The target is a Cyanovirin-N domain-containing protein from Sordariomycetes.

Target sequence: MHFTTTLASLVLLGSSTISGVEAKCFTSGITWPGGLHVFVAEVERECRCGAFAGTFRPGEVKYKCIQYGSGTKMEYSITNKNTRDSFDLQDEHCIGGLSDEIRGCSRGGSSEKSGWVFTSDPNEGRC

Starting antibody Fv: VH: QVQLQESGPGLVKPSETLSLTCTVSGFSFKLYAIHWVRQAPGKGLEWLGVIETDGDESYNTPFTSRLTISVDTSKNQFSLKLSSVTAADTAVYYCARQVSRHLAHWGQGTLVTVSS VL: EIVLTQSPDFQSVTPKEKVTITCRASQSVHFFTHWYQQKPDQSPKLLIKHLLFLASGIPSRFSGSGSGTDFTLTINSLEAEDAATYYCQQSDNNINTFGQGTKLEIK

A model of the two together, with the target as the first chain:
């Protein structure tokens, strides 16, 4: 239990050595307001059958804002950086990309993986 | 409403210390890093330093011996002190609030002239 | 220390034309690059954050592109109100840097 708890704490601090994400965490702003599983579940839904499903045109950014209470919003985006070709992003890569920013960055983050940019960002305000 | 307001003396004599205050409102200052940036007349933006959310400061290299940035948590005020000023320190001084990693909100700036 | 070099320093441009301003970093700054617009006697205003993303309230004619070492601000159809000075900035580490600025004028 001590061993597992220590590892989880290090992962929650956004160590850049674990996922190939170089700790591209945001350093100013609010933190995720509650259990991370809530936000991981909503990105899974948006990846499978929501805003991030389907084809991305060259250079396309897809964006989703989800309200959390009256004063906090979650902003998610995915960018296809390929300037020539359209691509479908597979669900598990979509979910993994957005959820890595949630689990690895307490104030949200943005990272590029294999020609895709994933952003998961808790902010004050309303959508 | 997020607001940042710089204030200071306007005129400072050479060799003295320039002191500025940035008064903030409309946000929890403990959650956001505050930067100082200046701009000499007719010149570009020059980054001076930042006070981070944990209270740590970082300064642009040329200023490390002369510049102090601080916060007074009881007054929602950030301060800048620049010692041993010369005419080269004449500039508009801005404070700015960092969101994520960018400077999203800027004060209107305050002109400080160093002249005898 | 990360140095940002903009190009060009000055550009005079015809309305409705496409404008491209470039910024080169002395080492990779990943996605933590931003573009600001400043008009005379005004504070800088954020245009593009994190390399690619348009700031709230900014017209869609503005866009950002590039990589962590060479990045670009594009204005697709220049309007008269876009005459201003433009700065790139990096925040990849705790010591930030601005480019020297690019002044755009309208012909």
């Amino acid at each position: 239990m001590h061993f597992t708890t220590t590892l989880a704490s290090l992962v929650l601090l956004g160590s850049s050595t674990i996922s190939g994400v170089e700790a591209k965490c945001f350093t100013s702003g609010i933190t995720w307001p509650g259990g991370l599983h809530v936000f991981v579940a909503e990105v899974e839904r948006e990846c499978r059958c929501g805003a991030f499903a389907g084809t991305f045109r060259p250079g396309e950014v897809k964006y989703k804002c989800i309200q959390y209470g009256s004063g906090t919003k979650m902003e998610y985006s995915i960018t296809n950086k390929n300037t020539r070709d359209s691509f479908d992003l597979q669900d598990e890569h979509c979910i993994g990309g957005l959820s890595d920013e949630i689990r690895g960055c307490s104030r949200g983050g943005s990272s590029e993986k294999s020609g895709w940019v994933f952003t998961s960002d808790p902010n004050e305000g309303r959508c | 409403q997020v607001q940042l307001q710089e204030s200071g003396p306007g005129l400072v004599k050479p060799s003295e210390t320039l002191s500025l205050t940035c008064t903030v409102s409309g946000f929890s200052f403990k959650l956001y890093a505050i930067h100082w940036v200046r701009q000499a007349p007719g010149k570009g933006l020059e980054w001076l330093g930042v006070i981070e959310t944990d209270g740590d400061e970082s300064y642009n290299t040329p200023f490390t011996s002369r510049l102090t940035i601080s916060v007074d948590t009881s007054k929602n005020q950030f301060s800048l002190k620049l010692s041993s000023v010369t005419a080269a320190d004449t500039a508009v001084y801005y404070c700015a609030r960092q969101v994520s990693r960018h400077l999203a909100h800027w004060g209107q700036g305050t002109l400080v002239t160093v002249s005898s | 220390e990360i140095v940002l070099t903009q190009s060009p320093d000055f550009q005079s441009v015809t309305p409705k034309e496409k404008v491209t301003i470039t910024c080169r970093a002395s080492q990779s700054v990943h996605f933590f690059t931003h573009w600001y617009q400043q008009k005379p006697d005004q504070s800088p205003k954020l245009l593009i954050k994190h390399l690619l993303f348009l700031a709230s309230g900014i017209p869609s004619r503005f866009s950002g592109s590039g990589s962590g070492t060479d990045f670009t601000l594009t204005i697709n159809s220049l309007e008269a109100e876009d005459a201003a000075t433009y700065y790139c900035q990096q925040s990849d580490n705790n010591i930030n840097t601005f480019g020297q600025g690019t002044k755009l004028e309208i012909k």

All structures and binding effects here are computed rather than measured.

## Candidate 1

Heavy L31D and Q98E (numbered sequentially along each chain) are together predicted to be beneficial. Heavy Asp31 keeps leucine's backbone hydrogen bonds to target Gly29 and Arg107, while adding contact with Ile30 and a salt bridge to Arg107. Heavy Glu98 still holds target Ser28 but loses glutamine's hydrogen bond to Thr27. The new charge pair plausibly helps, though neither mutation is tested alone. Both enter the baseline.

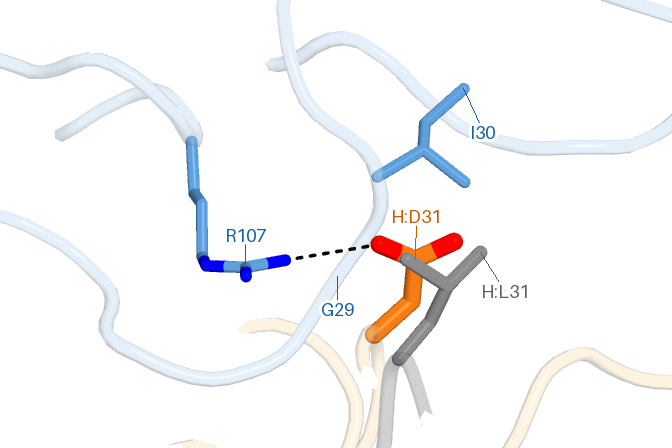
Heavy L31D beside target Gly29, Ile30 and Arg107, with the old side chain gray, the new orange and target residues blue. The close-ups each come from a single predicted structure, whose polar contacts are dashed; the description keeps to bonds found in a majority of the models.

## Candidate 2

Pairing heavy Y32F with light F53I is predicted to be beneficial. Without the hydroxyl, heavy Phe32 gives up target Glu124 but still lies against Gly29 and Ile30, suggesting that the hydrogen bond is dispensable. Light Ile53 trades target Val61 and Ser77 for Tyr63, whose ring suits a nonpolar neighbor. This becomes the baseline.

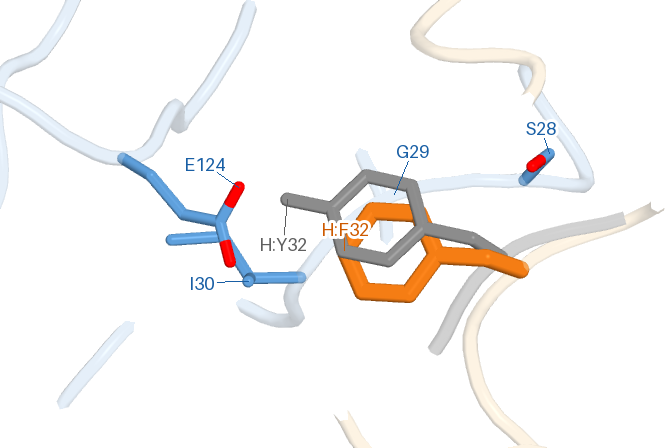
Heavy Y32F near target Gly29, Ile30 and Glu124.

## Candidate 3

Heavy F32T and A33L with light L52Y and D92Q are predicted to be strongly deleterious. Heavy Thr32 loses target Gly29 and Ile30, heavy Leu33 loses the backbone hydrogen bond to target Ser28, and light Gln92 releases target Lys24. Light Tyr52 still meets target Val61. The antibody shifts, perhaps because its first heavy loop no longer fits. The baseline stands.

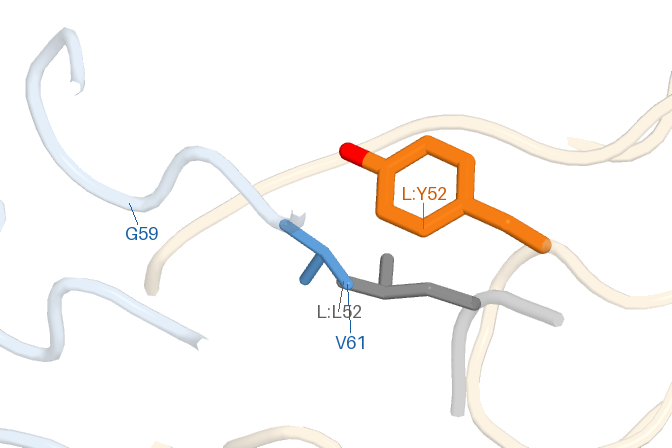
Light L52Y near target Gly59 and Val61.

## Candidate 4

For heavy R97G plus light F31V, the prediction is strongly deleterious. Removing heavy Arg97 breaks a salt bridge to target Glu124, and heavy Asp31 now sits near that acid, where repulsion is likely. Light Val31 keeps target Val117 but loses Ser110. Neither mutation is kept.

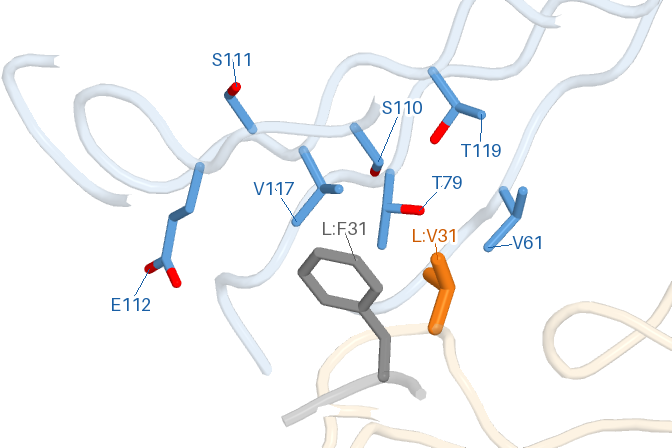
Light F31V near target Ser110 and Val117.

## Candidate 5

Combining heavy F32E, V99Y and S100R with light F31L is predicted to be strongly deleterious. The antibody cannot be placed reliably, so its new contacts are unknown. In the baseline, which stays, heavy Ser100 rests against target Phe26 and hydrogen-bonds to Ser28 and Asp121, a site where arginine may be too large.

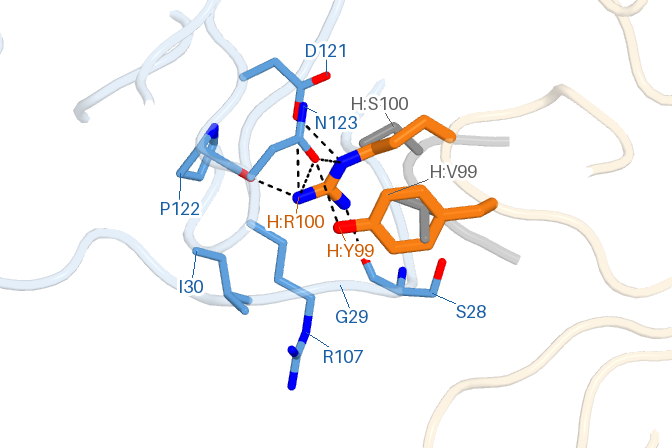
Heavy S100R and V99Y with target Ser28, Asp121 and Asn123.

## Candidate 6

Heavy F32G, E98V and S100A with light F31Y are predicted to be highly deleterious. The binding geometry changes: heavy Gly32 leaves target Gly29 and Ile30, heavy Val98 leaves target Ser28, and heavy Ala100 has no hydroxyl for target Asp121. Light Tyr31 finds target Tyr63, Ser77 and Thr119, apparently without compensating. The set is dropped.

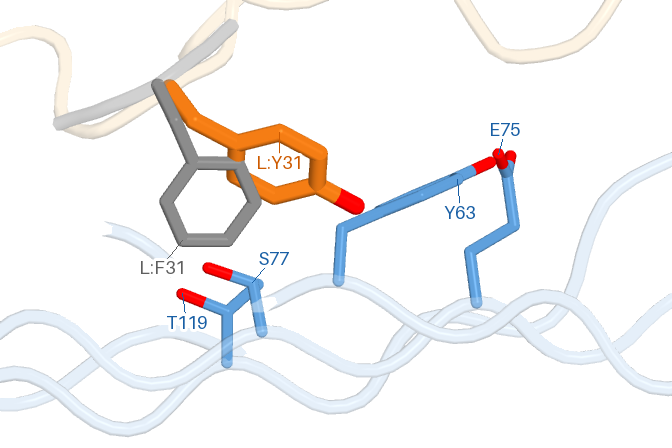
Light F31Y near target Tyr63, Ser77 and Thr119, with the old binder overlaid on the new pose.

## Candidate 7

This candidate carries heavy D31L and E98T with light I53V and D92Q, and is predicted to be strongly deleterious. As the antibody moves, heavy Leu31, heavy Thr98 and light Gln92 all disengage, while light Val53 retains target Tyr63. Losing three acids, including the partner of target Arg107, may unsettle the interface. The baseline is unchanged.

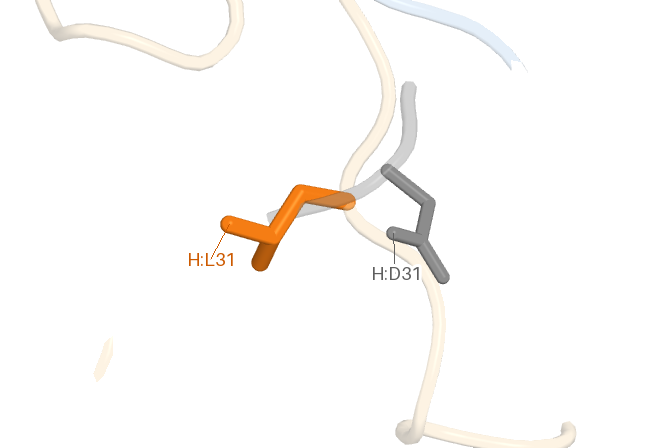
Heavy D31L, with the old binder overlaid on the new pose and no target residue close enough to draw.

## Candidate 8

Heavy R97Y and E98M are predicted to be severely deleterious. No dependable arrangement emerges, so only the old contacts offer clues. Tyrosine cannot reproduce the salt bridge to target Glu124, and methionine may disturb the fit against target Ser28. Both are discarded.

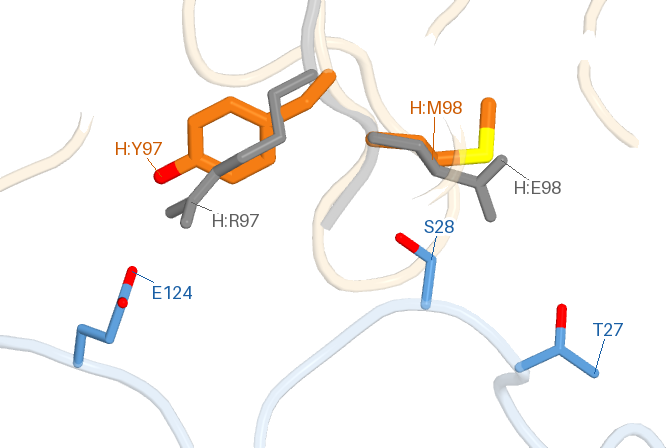
Heavy E98M and R97Y, overlaid on the earlier pose, near target Thr27, Ser28 and Glu124.

## Candidate 9

With heavy R97K, S100K and R101Y plus light H50L, the predicted effect is strongly deleterious. The modelled complex is too uncertain to read. Heavy Ser100, heavy Arg101 and light His50 all touch target Phe26 in the baseline, so replacing them together may disrupt that ring's surroundings. Nothing carries forward.

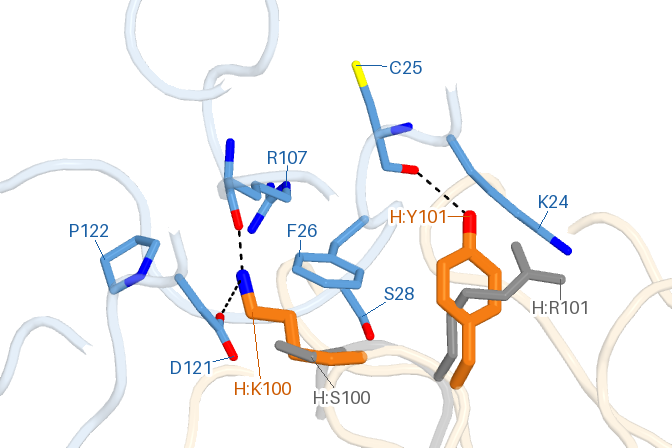
Heavy S100K and R101Y with target Lys24, Phe26 and Asp121.

## Candidate 10

Heavy E57T with light F31I, F32W and L52A is predicted to be beneficial. Light Trp32 keeps target Phe26 and Ser110 while giving up Lys24, and its broader ring may cover them better. The smaller light Ile31 and Ala52 still reach target Val117 and Val61, respectively. Heavy position 57 has no lasting contact before or after. The contacts do not clearly explain the gain, and all four mutations join the baseline.

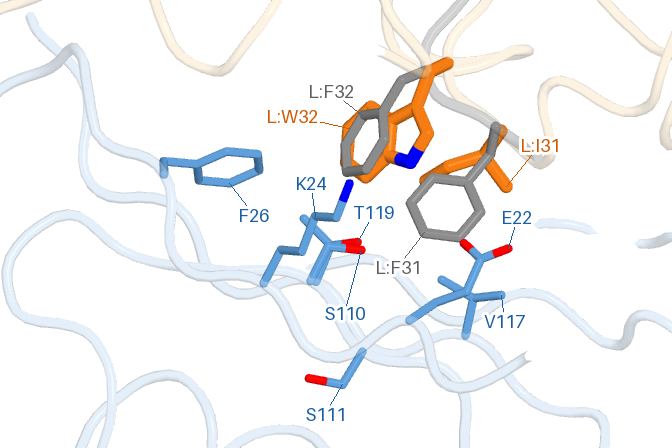
Light F31I and F32W near target Phe26, Ser110 and Val117.

## Candidate 11

Together, heavy T53P, S58Y, V99G and R101A are predicted to be neutral. Heavy Pro53 settles against target Thr27, heavy Tyr58 reaches target Met1, and heavy Ala101 still touches target Phe26. Target Ser28 gains a backbone hydrogen bond from heavy Gly99 but loses one with heavy Ser100. Gains and losses may cancel, and the baseline stays.

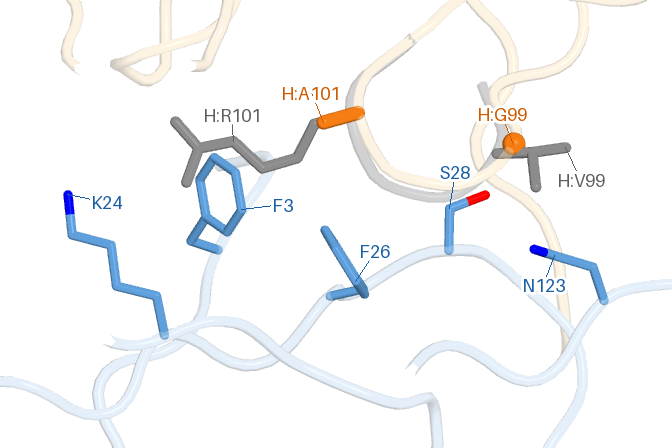
Heavy R101A and V99G near target Phe26, Ser28 and Asn123.

## Candidate 12

Heavy E52T and light W32Y are predicted to be strongly deleterious. Heavy position 52 loses a glancing contact with target Thr27, light Tyr32 keeps target Phe26 but not Ser110, and the antibody repositions. These modest local losses do not reveal which mutation matters more. Neither is retained.

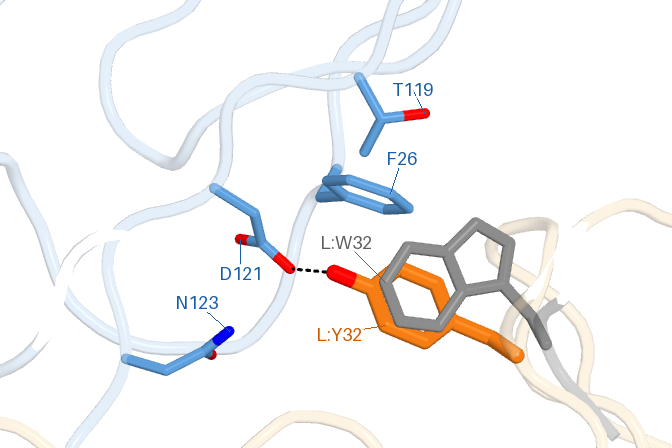
Light W32Y near target Phe26, Thr119 and Asp121, with the old binder overlaid on the new pose.

## Candidate 13

The combination of heavy D31S, E52R and E98A with light H30L is predicted to be deleterious. Heavy Ser31 cannot form the salt bridge to target Arg107, heavy Arg52 finds no stable partner, and light Leu30 trades a hydrogen bond to target Glu22 for contacts with Lys81, Glu112 and Val117. Heavy Ser31 and Ala98 preserve backbone bonds to target Gly29 and Ser28, perhaps limiting the damage. The baseline holds.

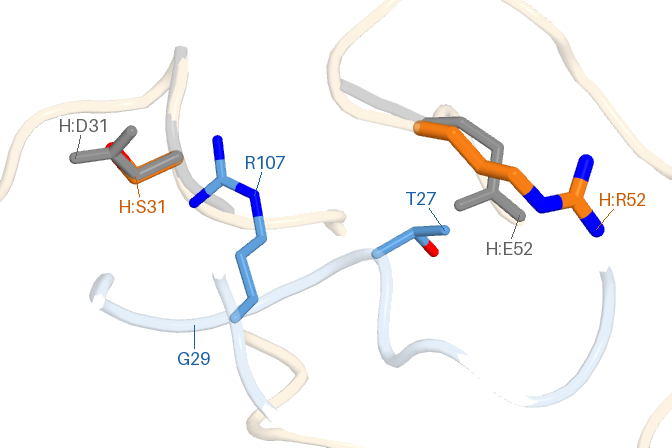
Heavy D31S and E52R near target Thr27, Gly29 and Arg107.

## Candidate 14

Heavy F32W, E52D and S100D with light I53L are predicted to be strongly deleterious. Heavy Asp100 puts a negative charge beside target Asp121, probably turning a hydrogen bond into repulsion. Heavy Trp32 loses target Gly29, and its neighbors lose their backbone bonds to target Gly29 and Ser28. Light Leu53 exchanges target Tyr63 for Thr119. These mutations are left behind.

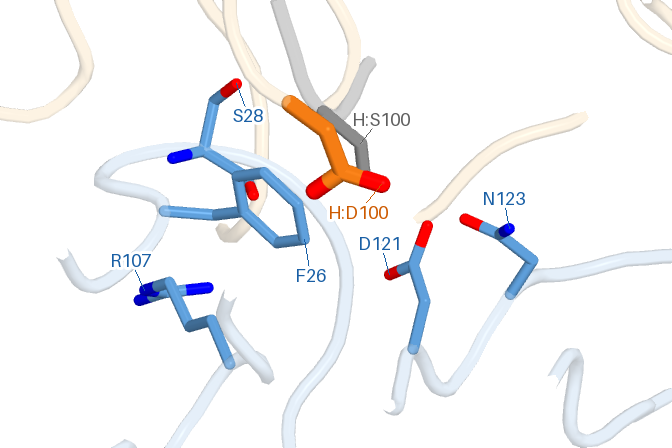
Heavy S100D near target Phe26, Ser28 and Asp121.

## What the predictions favor

Candidate 10 is the best design overall, with far better predicted binding than the start. It carries heavy L31D, Y32F, E57T and Q98E, and light F31I, F32W, L52A and F53I.

Final sequence: VH: QVQLQESGPGLVKPSETLSLTCTVSGFSFKDFAIHWVRQAPGKGLEWLGVIETDGDTSYNTPFTSRLTISVDTSKNQFSLKLSSVTAADTAVYYCAREVSRHLAHWGQGTLVTVSS VL: EIVLTQSPDFQSVTPKEKVTITCRASQSVHIWTHWYQQKPDQSPKLLIKHLAILASGIPSRFSGSGSGTDFTLTINSLEAEDAATYYCQQSDNNINTFGQGTKLEIK

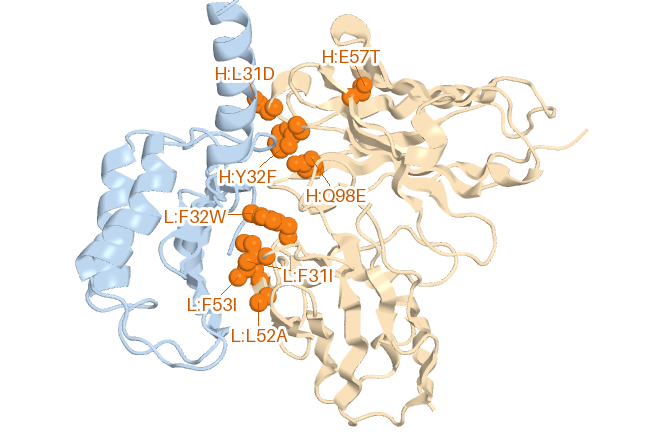
The final complex, with the target pale blue, the binder pale orange and side chains that differ from the start as orange spheres.

Because every candidate changes several residues, preferences at single positions remain inferences. The predictions favor heavy loops that hydrogen-bond through their backbones to target Ser28 and Gly29, supported by complementary charges: heavy Asp31 for target Arg107, and heavy Arg97 for target Glu124. They also favor phenylalanine at heavy position 32 against target Gly29, and a small hydrogen-bond donor, heavy Ser100, facing target Asp121.

On the light chain, the favored arrangement places the rings of Trp32 and His50 against target Phe26, and polar light His30 beside target Glu22. Aliphatic side chains suffice at light positions 31, 52 and 53, facing target Val117, Val61 and Tyr63.

The predictions argue against removing either heavy-chain salt bridge, putting bulk or charge at heavy position 100, or making heavy Phe32 much smaller, larger or acidic. New contacts elsewhere are not expected to repay a lost hold on target Phe26 through Gly29.